# Substitutions in an antibody Fv against a thioredoxin family protein

The starting design is an antibody Fv modelled against a thioredoxin family protein from the Terrabacteria group.

Target sequence: MKKLMLGLAGVFALSGAFAQDTMMKSGYVEYSQKAFDSAVKMKRVLFFAASWCPSCRGADKDINSKLKTIPENLVIFKTDYDSQTALKTKYGITSQHTFVYVDAKGAALKKWSGGGLAEIVKAVDSMK

Starting design: VH: EVQLQQSGPELVKPGASVKISCKASGYTFTDYAMHWVKQSHGKSLEWVGYTLAKYDITGYNQKFKSKATLTLDNSSRTAYMELRSLTSEDSAVYYCVRFDDSNSYKGFDYWGQGTTLTVSS VL: DIKMTQSPSSMYASLGERVTITCKASQGVSSVVSWFQQKPGKSPKTLIYRTSNLADGVPSRFSGSGSGQDYSLTISSLEYEDMGIYYCLQISVDTDTFGAGTKLELK

Co-folded model of the target and the binder:
Amino acid sequence: MKKLMLGLAGVFALSGAFAQDTMMKSGYVEYSQKAFDSAVKMKRVLFFAASWCPSCRGADKDINSKLKTIPENLVIFKTDYDSQTALKTKYGITSQHTFVYVDAKGAALKKWSGGGLAEIVKAVDSMK
Amino acid sequence: EVQLQQSGPELVKPGASVKISCKASGYTFTDYAMHWVKQSHGKSLEWVGYTLAKYDITGYNQKFKSKATLTLDNSSRTAYMELRSLTSEDSAVYYCVRFDDSNSYKGFDYWGQGTTLTVSS
Amino acid sequence: DIKMTQSPSSMYASLGERVTITCKASQGVSSVVSWFQQKPGKSPKTLIYRTSNLADGVPSRFSGSGSGQDYSLTISSLEYEDMGIYYCLQISVDTDTFGAGTKLELK
Repeated sequence: MKKLMLGLAGVFALSGAFAQDTMMKSGYVEYSQKAFDSAVKMKRVLFFAASWCPSCRGADKDINSKLKTIPENLVIFKTDYDSQTALKTKYGITSQHTFVYVDAKGAALKKWSGGGLAEIVKAVDSMK
Repeated sequence: EVQLQQSGPELVKPGASVKISCKASGYTFTDYAMHWVKQSHGKSLEWVGYTLAKYDITGYNQKFKSKATLTLDNSSRTAYMELRSLTSEDSAVYYCVRFDDSNSYKGFDYWGQGTTLTVSS
Repeated sequence: DIKMTQSPSSMYASLGERVTITCKASQGVSSVVSWFQQKPGKSPKTLIYRTSNLADGVPSRFSGSGSGQDYSLTISSLEYEDMGIYYCLQISVDTDTFGAGTKLELK
């Protein structure tokens, strides 16, 4: 007679390891220090967006409408322009609708303003 | 050389609708939001809403959402505001104004000449 | 909605005088505050954007300052052409709101 209890123990152990590695998939997510650091092996782009900015809302709509086309090695972090003062200082961000592509150490590789997902992908691909 | 040319004055009866136009020149129309502002009694200013062609988005002041419909035509570089179910409360001067939220961010930087709407029974 | 309480509602001033007009927001705003001048029968003209930046073609006698809830427009030395009505504006995620205006008349 098989015991159902053995399957539960194995599932929980695998779920722990699974949660650590698979939580940082490609996508478009809100910035947090934890999520950003967890994605160190991905290509990481910060999108500094202001809620009062119509063109920022346009870029946000563009990215959200095309989520399935985001390259599998890319994570885009929606970063609040008004509240993220430390990040603005670190990357020299002086205007909303600004993007920063960073390396594994978090140093800026490219910084640009305007556009949406197509411009993000182009910027990331140009820095090979 | 940025210019916003609005349609001429309108005299209309209560219950009718009107469509006010704002033709833009001297810049890339799709890159800038076009906002609309109501001025009542020659002084009181109220923000109505905006359109942004590049991303096909529209935003409204909730007060005006049931009154106004904002649209645009990229080929003619023209923004439109339709006001419906007109009452005497809608009598005002209406302005279009360009909004710059680019790198330089200048906000409302160029205003149309205004369109006077008179709703009279 | 954020209310912008503008003061004074009207004033008289002499040529060469320093003029200050204030706006107080009902709650803190993101410093996206603009100032406009409107002359009789004309559309508004932008003077100041983002609290303290001079719009193109605006004389350097105009300046803006402020943060949080408190914002001001200053004319360092009043000129005849400065007569008109002045408005502040805050820009927010939900609704942009104007002050009620300050009528500036030459004494």

HC and LC mark the antibody's heavy and light chains, and residues without either label belong to the target. Numbering is sequential along each chain. The structures and binding effects described here may be plausible, but all are computed rather than measured.

The Fv sits over the start of a target helix and the loop before it. HC Ala33, HC Tyr50, HC Leu52 and HC Phe99 gather around Pro54, while HC Asp101 hydrogen bonds to Ser55. HC Tyr55 and HC Ile57 lie farther along the helix. HC Tyr105 and LC Val32 rest against Trp52, and LC Val93 lies beside Ser51.

## HC leucine 52 to phenylalanine and HC tyrosine 55 to tryptophan

What is the verdict on HC Phe52 with HC Trp55: tighter, looser or the same binding as the start?

Tighter, by prediction. HC Phe52 covers Pro54 and Ser55, as leucine does. HC Trp55 keeps the tyrosine's contact with Gly58 and Ala59, gives up Ser55 and a backbone hydrogen bond with Lys61, and reaches Asp62, Gly115 and Gly116. A broad ring may suit the exposed backbone around these glycines, though neither substitution can be credited alone. This variant becomes the current lead.

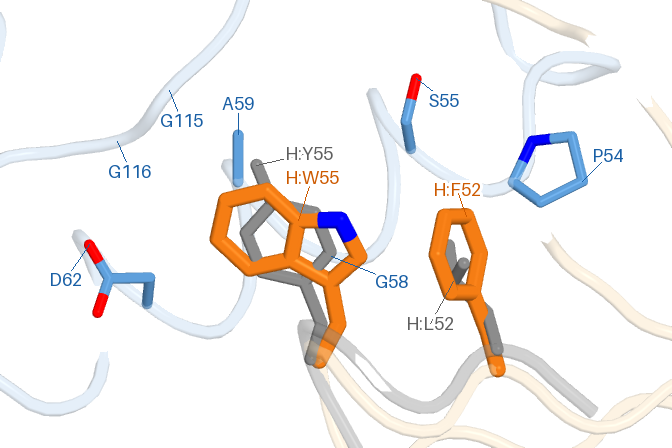
HC tyrosine 55 to tryptophan and HC leucine 52 to phenylalanine, with old side chains gray, new ones orange, and target residues including Pro54, Ser55 and Gly115 blue. In every panel, a dashed line is a polar contact in that particular model; some don't hold up in repeat predictions, and the text doesn't count them.

## HC aspartate 101 to methionine

How does HC aspartate 101 to methionine compare with the current lead in affinity?

It is predicted to fall far short. The aspartate lies against Cys53, Pro54 and Ser55, and hydrogen bonds to both the backbone and side chain of Ser55. With methionine, the Fv cannot be placed reliably. Backbone NH groups at the start of a helix need acceptors, a role this nonpolar side chain probably cannot fill.

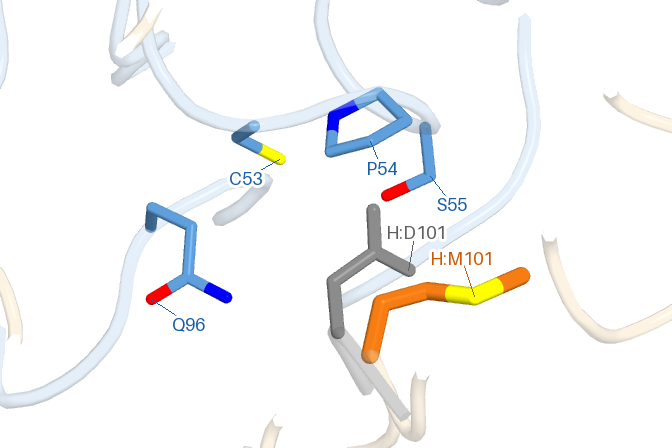
HC aspartate 101 to methionine, laid onto the earlier pose beside Cys53, Pro54, Ser55 and Gln96.

## HC aspartate 101 to asparagine

Does HC aspartate 101 to asparagine give the target a stronger partner than the current lead?

No, a much weaker one is predicted. The aspartate's hold on Ser55 gives way to an uncertain binding arrangement. Asparagine is nearly the same size and can hydrogen bond, so the result suggests that negative charge matters at this end of the helix. HC Asp101 stays.

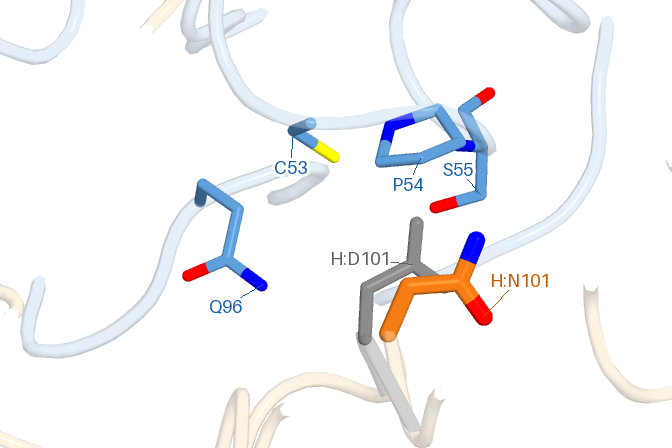
HC aspartate 101 to asparagine, superimposed on the earlier pose near Cys53, Pro54, Ser55 and Gln96.

## HC phenylalanine 99 to glutamate and LC valine 93 to tyrosine

Would HC Glu99 with LC Tyr93 make the binder better?

Probably, yes: predicted binding improves. HC Glu99 keeps the phenylalanine's contact with Pro54 and adds a salt bridge to Arg57. Where LC Val93 only grazes the target in the current lead, tyrosine hydrogen bonds to the backbone of Ala50 and Ser51 and lies against Arg57, Asp60 and Lys78.

The Fv also shifts, so that LC Arg50 pairs with Asp82 and HC Tyr50 loses its hydrogen bond to Arg57. Charge pairing and the tyrosine's longer reach may both help. Both substitutions are carried forward.

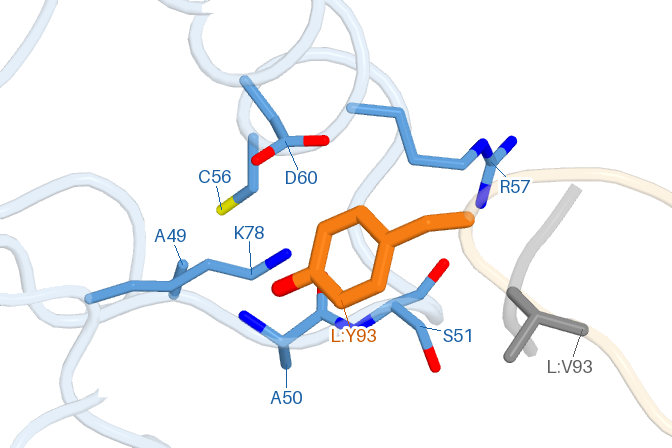
LC valine 93 to tyrosine near Ala50, Ser51, Arg57, Asp60 and Lys78, with the old binder laid onto the new pose.

## HC tyrosine 50 to lysine

True or false: compared with the current lead, HC tyrosine 50 to lysine changes binding very little?

False; predicted binding deteriorates. The tyrosine only brushes Arg57, while lysine brings a positive charge close to it, making repulsion a likely cause. HC Ala33 also loses contact with Pro54, and the salt bridge between LC Arg50 and Asp82 disappears. The tyrosine stays.

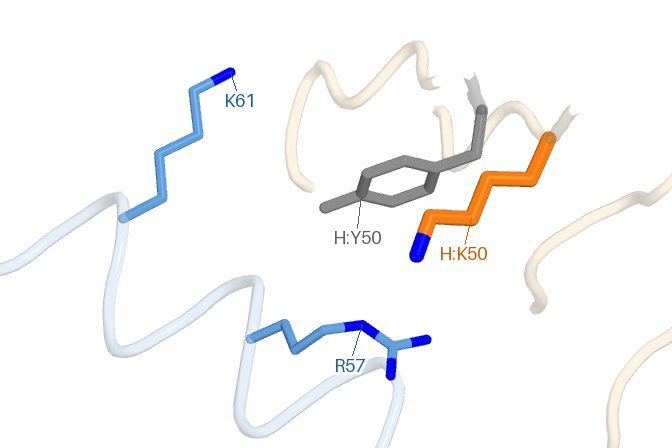
HC tyrosine 50 to lysine beside Arg57 and Lys61.

## HC aspartate 100 to tyrosine

Is binding tighter, looser or the same with HC aspartate 100 to tyrosine?

Much looser, as computed. The aspartate hardly meets Pro54, and tyrosine finds no lasting partner on the target, so direct contacts do not explain the loss. The Fv shifts, taking HC Asp101 off Pro54 and LC Arg50 off Trp52. HC Asp100 may help shape its own loop, and it is retained.

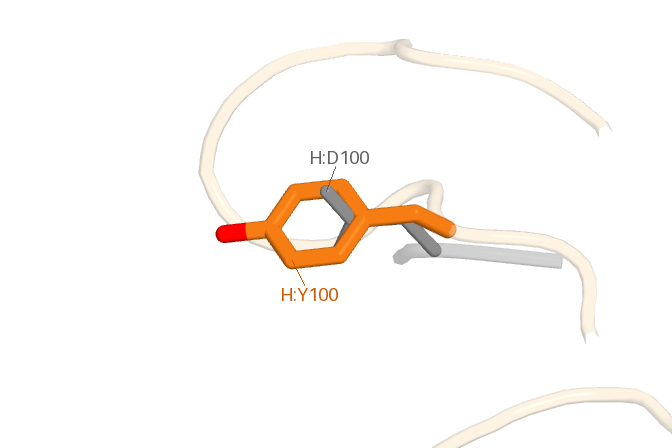
HC aspartate 100 to tyrosine, with the old binder laid onto the new pose and no target residue close enough to draw.

## HC isoleucine 57 to tryptophan

How does the affinity of the HC isoleucine 57 to tryptophan variant compare?

It is predicted to outperform the current lead by a wide margin. Isoleucine touches Gly58 and Lys61, whereas tryptophan spreads across Ser55, Gly58, Ala59 and Asp62 on the helix and reaches His97 and Gly115. The small residues here probably leave room for a large, flat ring to settle closely. LC Tyr93 also gains a backbone hydrogen bond with Lys61. This variant becomes the current lead.

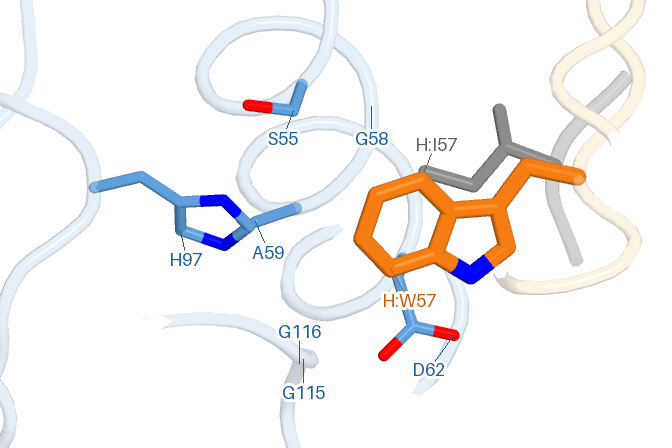
HC isoleucine 57 to tryptophan near Ser55, Gly58, Ala59, Asp62, His97 and Gly115, with the old binder laid onto the new pose.

## HC tryptophan 55 to phenylalanine and HC tryptophan 57 to aspartate

Do HC Phe55 and HC Asp57 give the target a stronger partner?

No, a far weaker one by prediction. In the current lead, HC Trp55 now covers Ser55, His97, Gly114 and Gly115, alongside HC Trp57. The variant has no dependable placement. Losing ring surface and putting a negative charge near Asp62 could both hurt, but their effects cannot be separated. Both tryptophans stay.

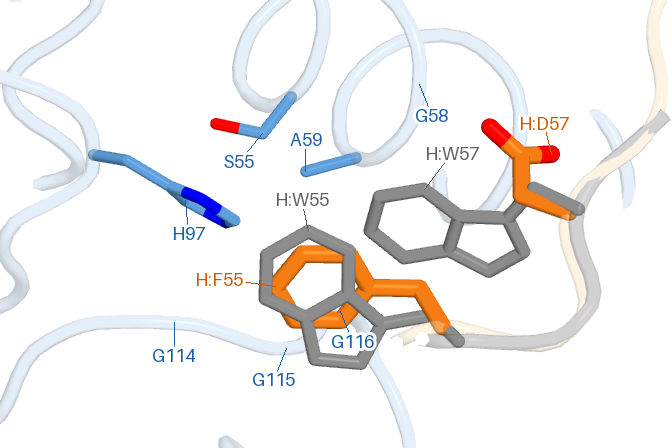
HC tryptophan 55 to phenylalanine and HC tryptophan 57 to aspartate, laid onto the earlier pose near Ser55, Gly58, His97 and Gly115.

## HC tyrosine 50 to phenylalanine

Would HC tyrosine 50 to phenylalanine improve the binder?

Probably not; predicted binding looks unchanged. The tyrosine now rests on Lys61, and phenylalanine adds Arg57 and Gly58. Arg57 gains contact with HC Trp47 and LC Ser92, but loses LC Ile91 and its salt bridge to HC Glu99. These exchanges may cancel out. The hydroxyl seems dispensable, but the current lead stands.

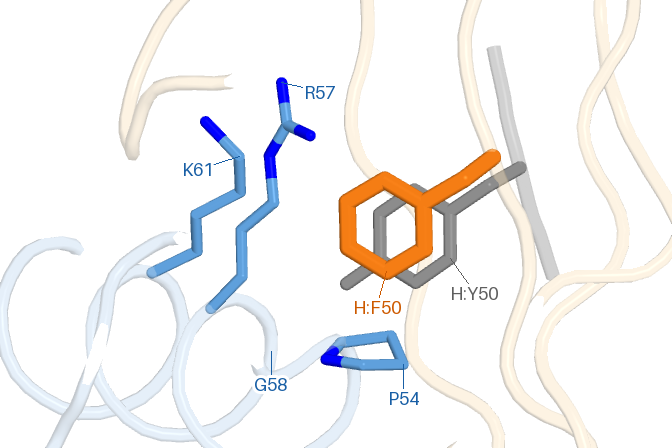
HC tyrosine 50 to phenylalanine beside Pro54, Arg57, Gly58 and Lys61.

## HC phenylalanine 52 to tyrosine and HC aspartate 101 to glutamate

True or false: HC Tyr52 with HC Glu101 makes little difference to binding?

False; modelled binding worsens. HC Tyr52 still covers Pro54 and Ser55, and HC Glu101 preserves the hydrogen bonds to Ser55. However, the backbone hydrogen bonds linking HC positions 101 and 102 to Gln96 are lost. The longer acid may displace the loop, though the added hydroxyl on HC Tyr52 could also contribute. Neither substitution is kept.

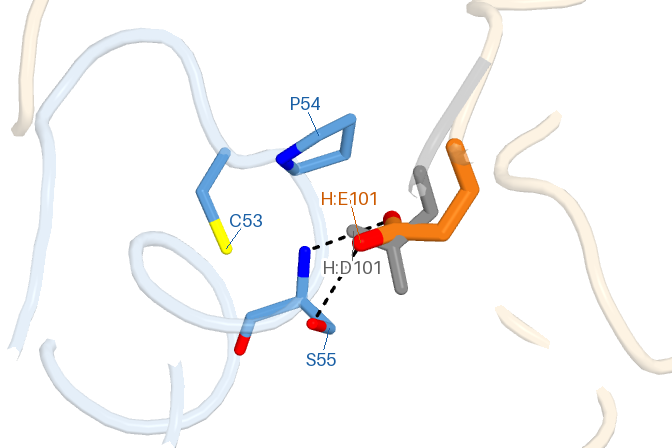
HC aspartate 101 to glutamate beside Cys53, Pro54 and Ser55.

## HC tryptophan 55 to tyrosine and LC tyrosine 93 to phenylalanine

What is the verdict on HC Tyr55 with LC Phe93: tighter, looser or the same?

About the same, by prediction. HC Tyr55 loses Ser55 but keeps His97, Gly114 and Gly115. LC Phe93 lacks the hydrogen bonds to the backbone of Ala50 and Ser51, yet retains the ring's packing and adds Ala49. This suggests that the ring matters more there than the hydroxyl. The current lead is unchanged.

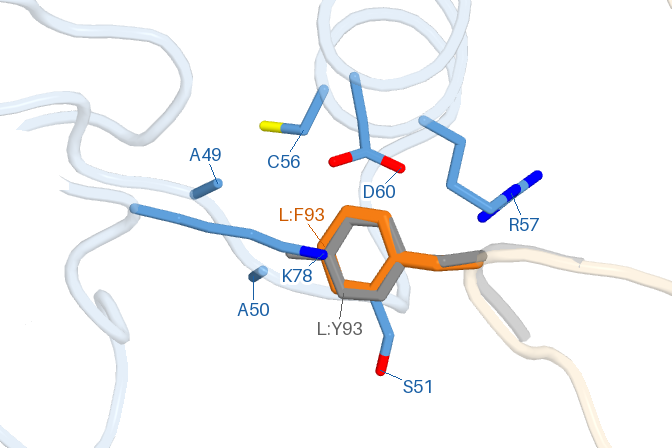
LC tyrosine 93 to phenylalanine among Ala49, Ala50, Ser51, Arg57, Asp60 and Lys78.

## HC tyrosine 105 to isoleucine and LC tyrosine 93 to aspartate

How does a variant with HC Ile105 and LC Asp93 compare with the current lead?

Its predicted affinity falls far short. The substitutions remove the HC ring lying on Trp52 and Pro54 and the LC ring spanning Ser51, Arg57 and Asp60, and no convincing complex emerges. Lost aromatic packing or an acid near Asp60 may be responsible, though neither is tested alone. Both tyrosines remain.

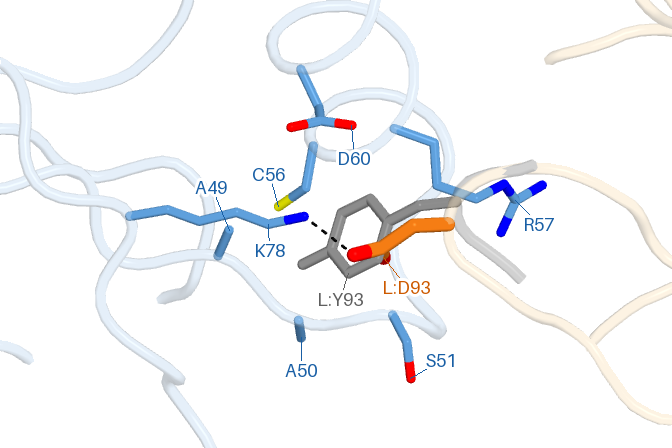
LC tyrosine 93 to aspartate near Ala50, Ser51, Arg57, Asp60 and Lys78.

## LC valine 32 to threonine and LC serine 92 to threonine

Do LC Thr32 and LC Thr92 make the Fv a stronger partner?

No, an equivalent one is expected. LC Thr32 meets Ser51 and Trp52 as valine does, probably because their shapes are similar. LC Ser92 only skims Arg57, and threonine there stays at the fringe of Ser51 and Arg57. Neither is carried forward.

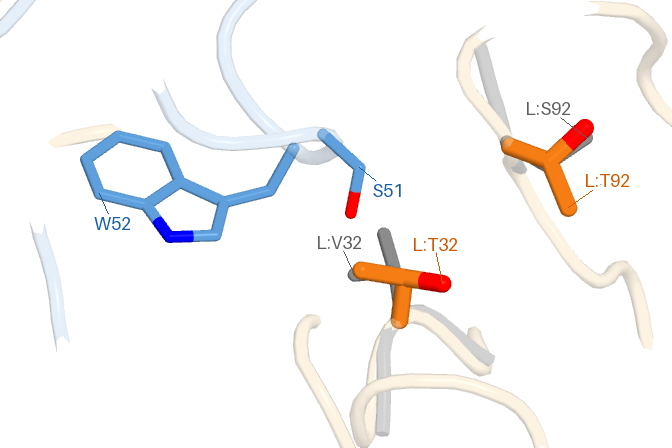
LC valine 32 to threonine and LC serine 92 to threonine beside Ser51 and Trp52.

## HC phenylalanine 52 to isoleucine and HC glutamate 99 to phenylalanine

Would HC Ile52 with HC Phe99 make the binder better?

Probably not; predicted binding looks much worse. The variant removes the ring over Pro54 and Ser55 and the acid paired with Arg57, and its position on the target is unresolved. Earlier designs settle onto the target with HC Phe99, and the HC Phe50 variant tolerates losing the salt bridge, so that loss alone is a doubtful explanation. Isoleucine's branched shape may contribute. The current lead stands.

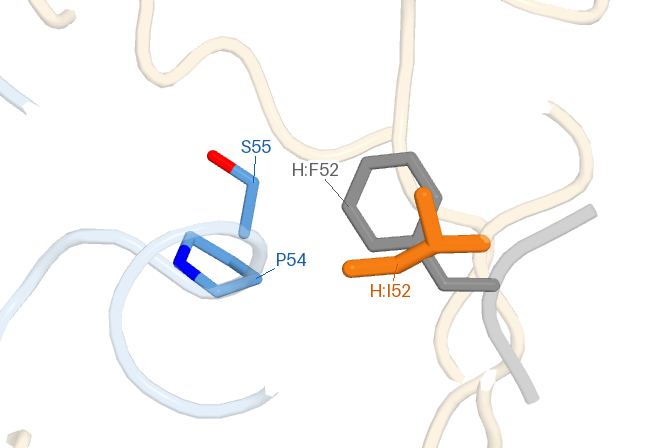
HC phenylalanine 52 to isoleucine beside Pro54 and Ser55.

## HC aspartate 101 to tyrosine and HC tyrosine 105 to leucine

True or false: HC Tyr101 with HC Leu105 leaves binding nearly unchanged?

False; predicted binding deteriorates sharply. The acid bonded to Ser55 and the ring against Trp52 and Pro54 are both replaced, and no trustworthy arrangement results. Given the other uncharged replacements of HC Asp101, losing that acid could be enough, which leaves the leucine's effect unknown. Neither substitution is kept.

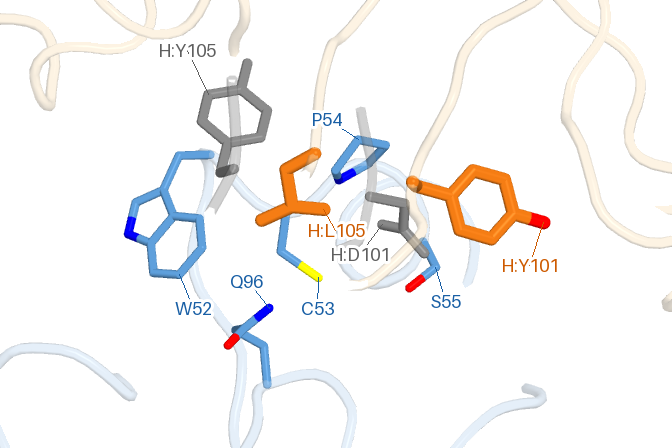
HC aspartate 101 to tyrosine and HC tyrosine 105 to leucine, laid onto the earlier pose near Trp52, Pro54, Ser55 and Gln96.

## The final design and what the target favors

The best design overall is the one reached with HC isoleucine 57 to tryptophan. It also carries HC Phe52, HC Trp55, HC Glu99 and LC Tyr93. It is predicted to bind far better than the start, and its interface is modelled with confidence.

Final design: VH: EVQLQQSGPELVKPGASVKISCKASGYTFTDYAMHWVKQSHGKSLEWVGYTFAKWDWTGYNQKFKSKATLTLDNSSRTAYMELRSLTSEDSAVYYCVREDDSNSYKGFDYWGQGTTLTVSS VL: DIKMTQSPSSMYASLGERVTITCKASQGVSSVVSWFQQKPGKSPKTLIYRTSNLADGVPSRFSGSGSGQDYSLTISSLEYEDMGIYYCLQISYDTDTFGAGTKLELK

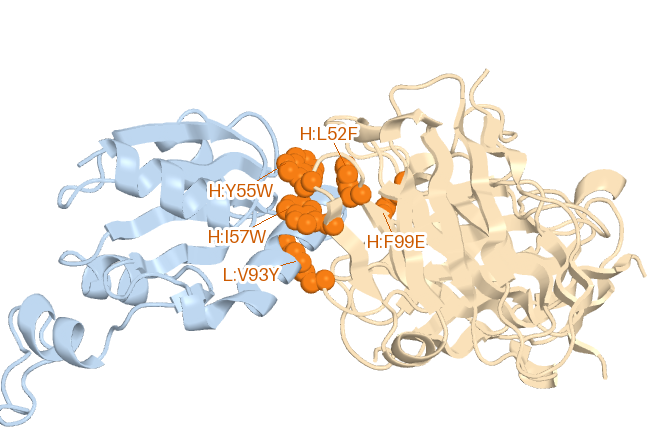
The whole final complex, with the target pale blue, the binder pale orange and side chains that differ from the start as orange spheres.

The predictions favor a short acid at the start of the target helix, surrounded by aromatic side chains. HC Asp101 supplies that acid at Ser55, and HC Trp57, lying across the helix toward His97 and Gly115, gives the clearest gain from a single substitution. Evidence from paired substitutions supports rings at HC 52 over Pro54, HC 55 by Gly114 and Gly115, HC 105 against Trp52, and LC 93 between Ser51 and Asp60. It also supports HC Glu99 near Arg57, although that salt bridge appears replaceable.

The predictions tolerate phenylalanine at HC 50, HC Tyr55 together with LC Phe93, and paired threonines at LC 32 and LC 92. They argue against removing the charge at HC 101, placing a positive charge at HC 50 beside Arg57, or trading the interface rings for acids or aliphatic side chains, though those trades appear only in pairs. They also favor keeping HC Asp100 over a bulky tyrosine, even though it scarcely meets the target.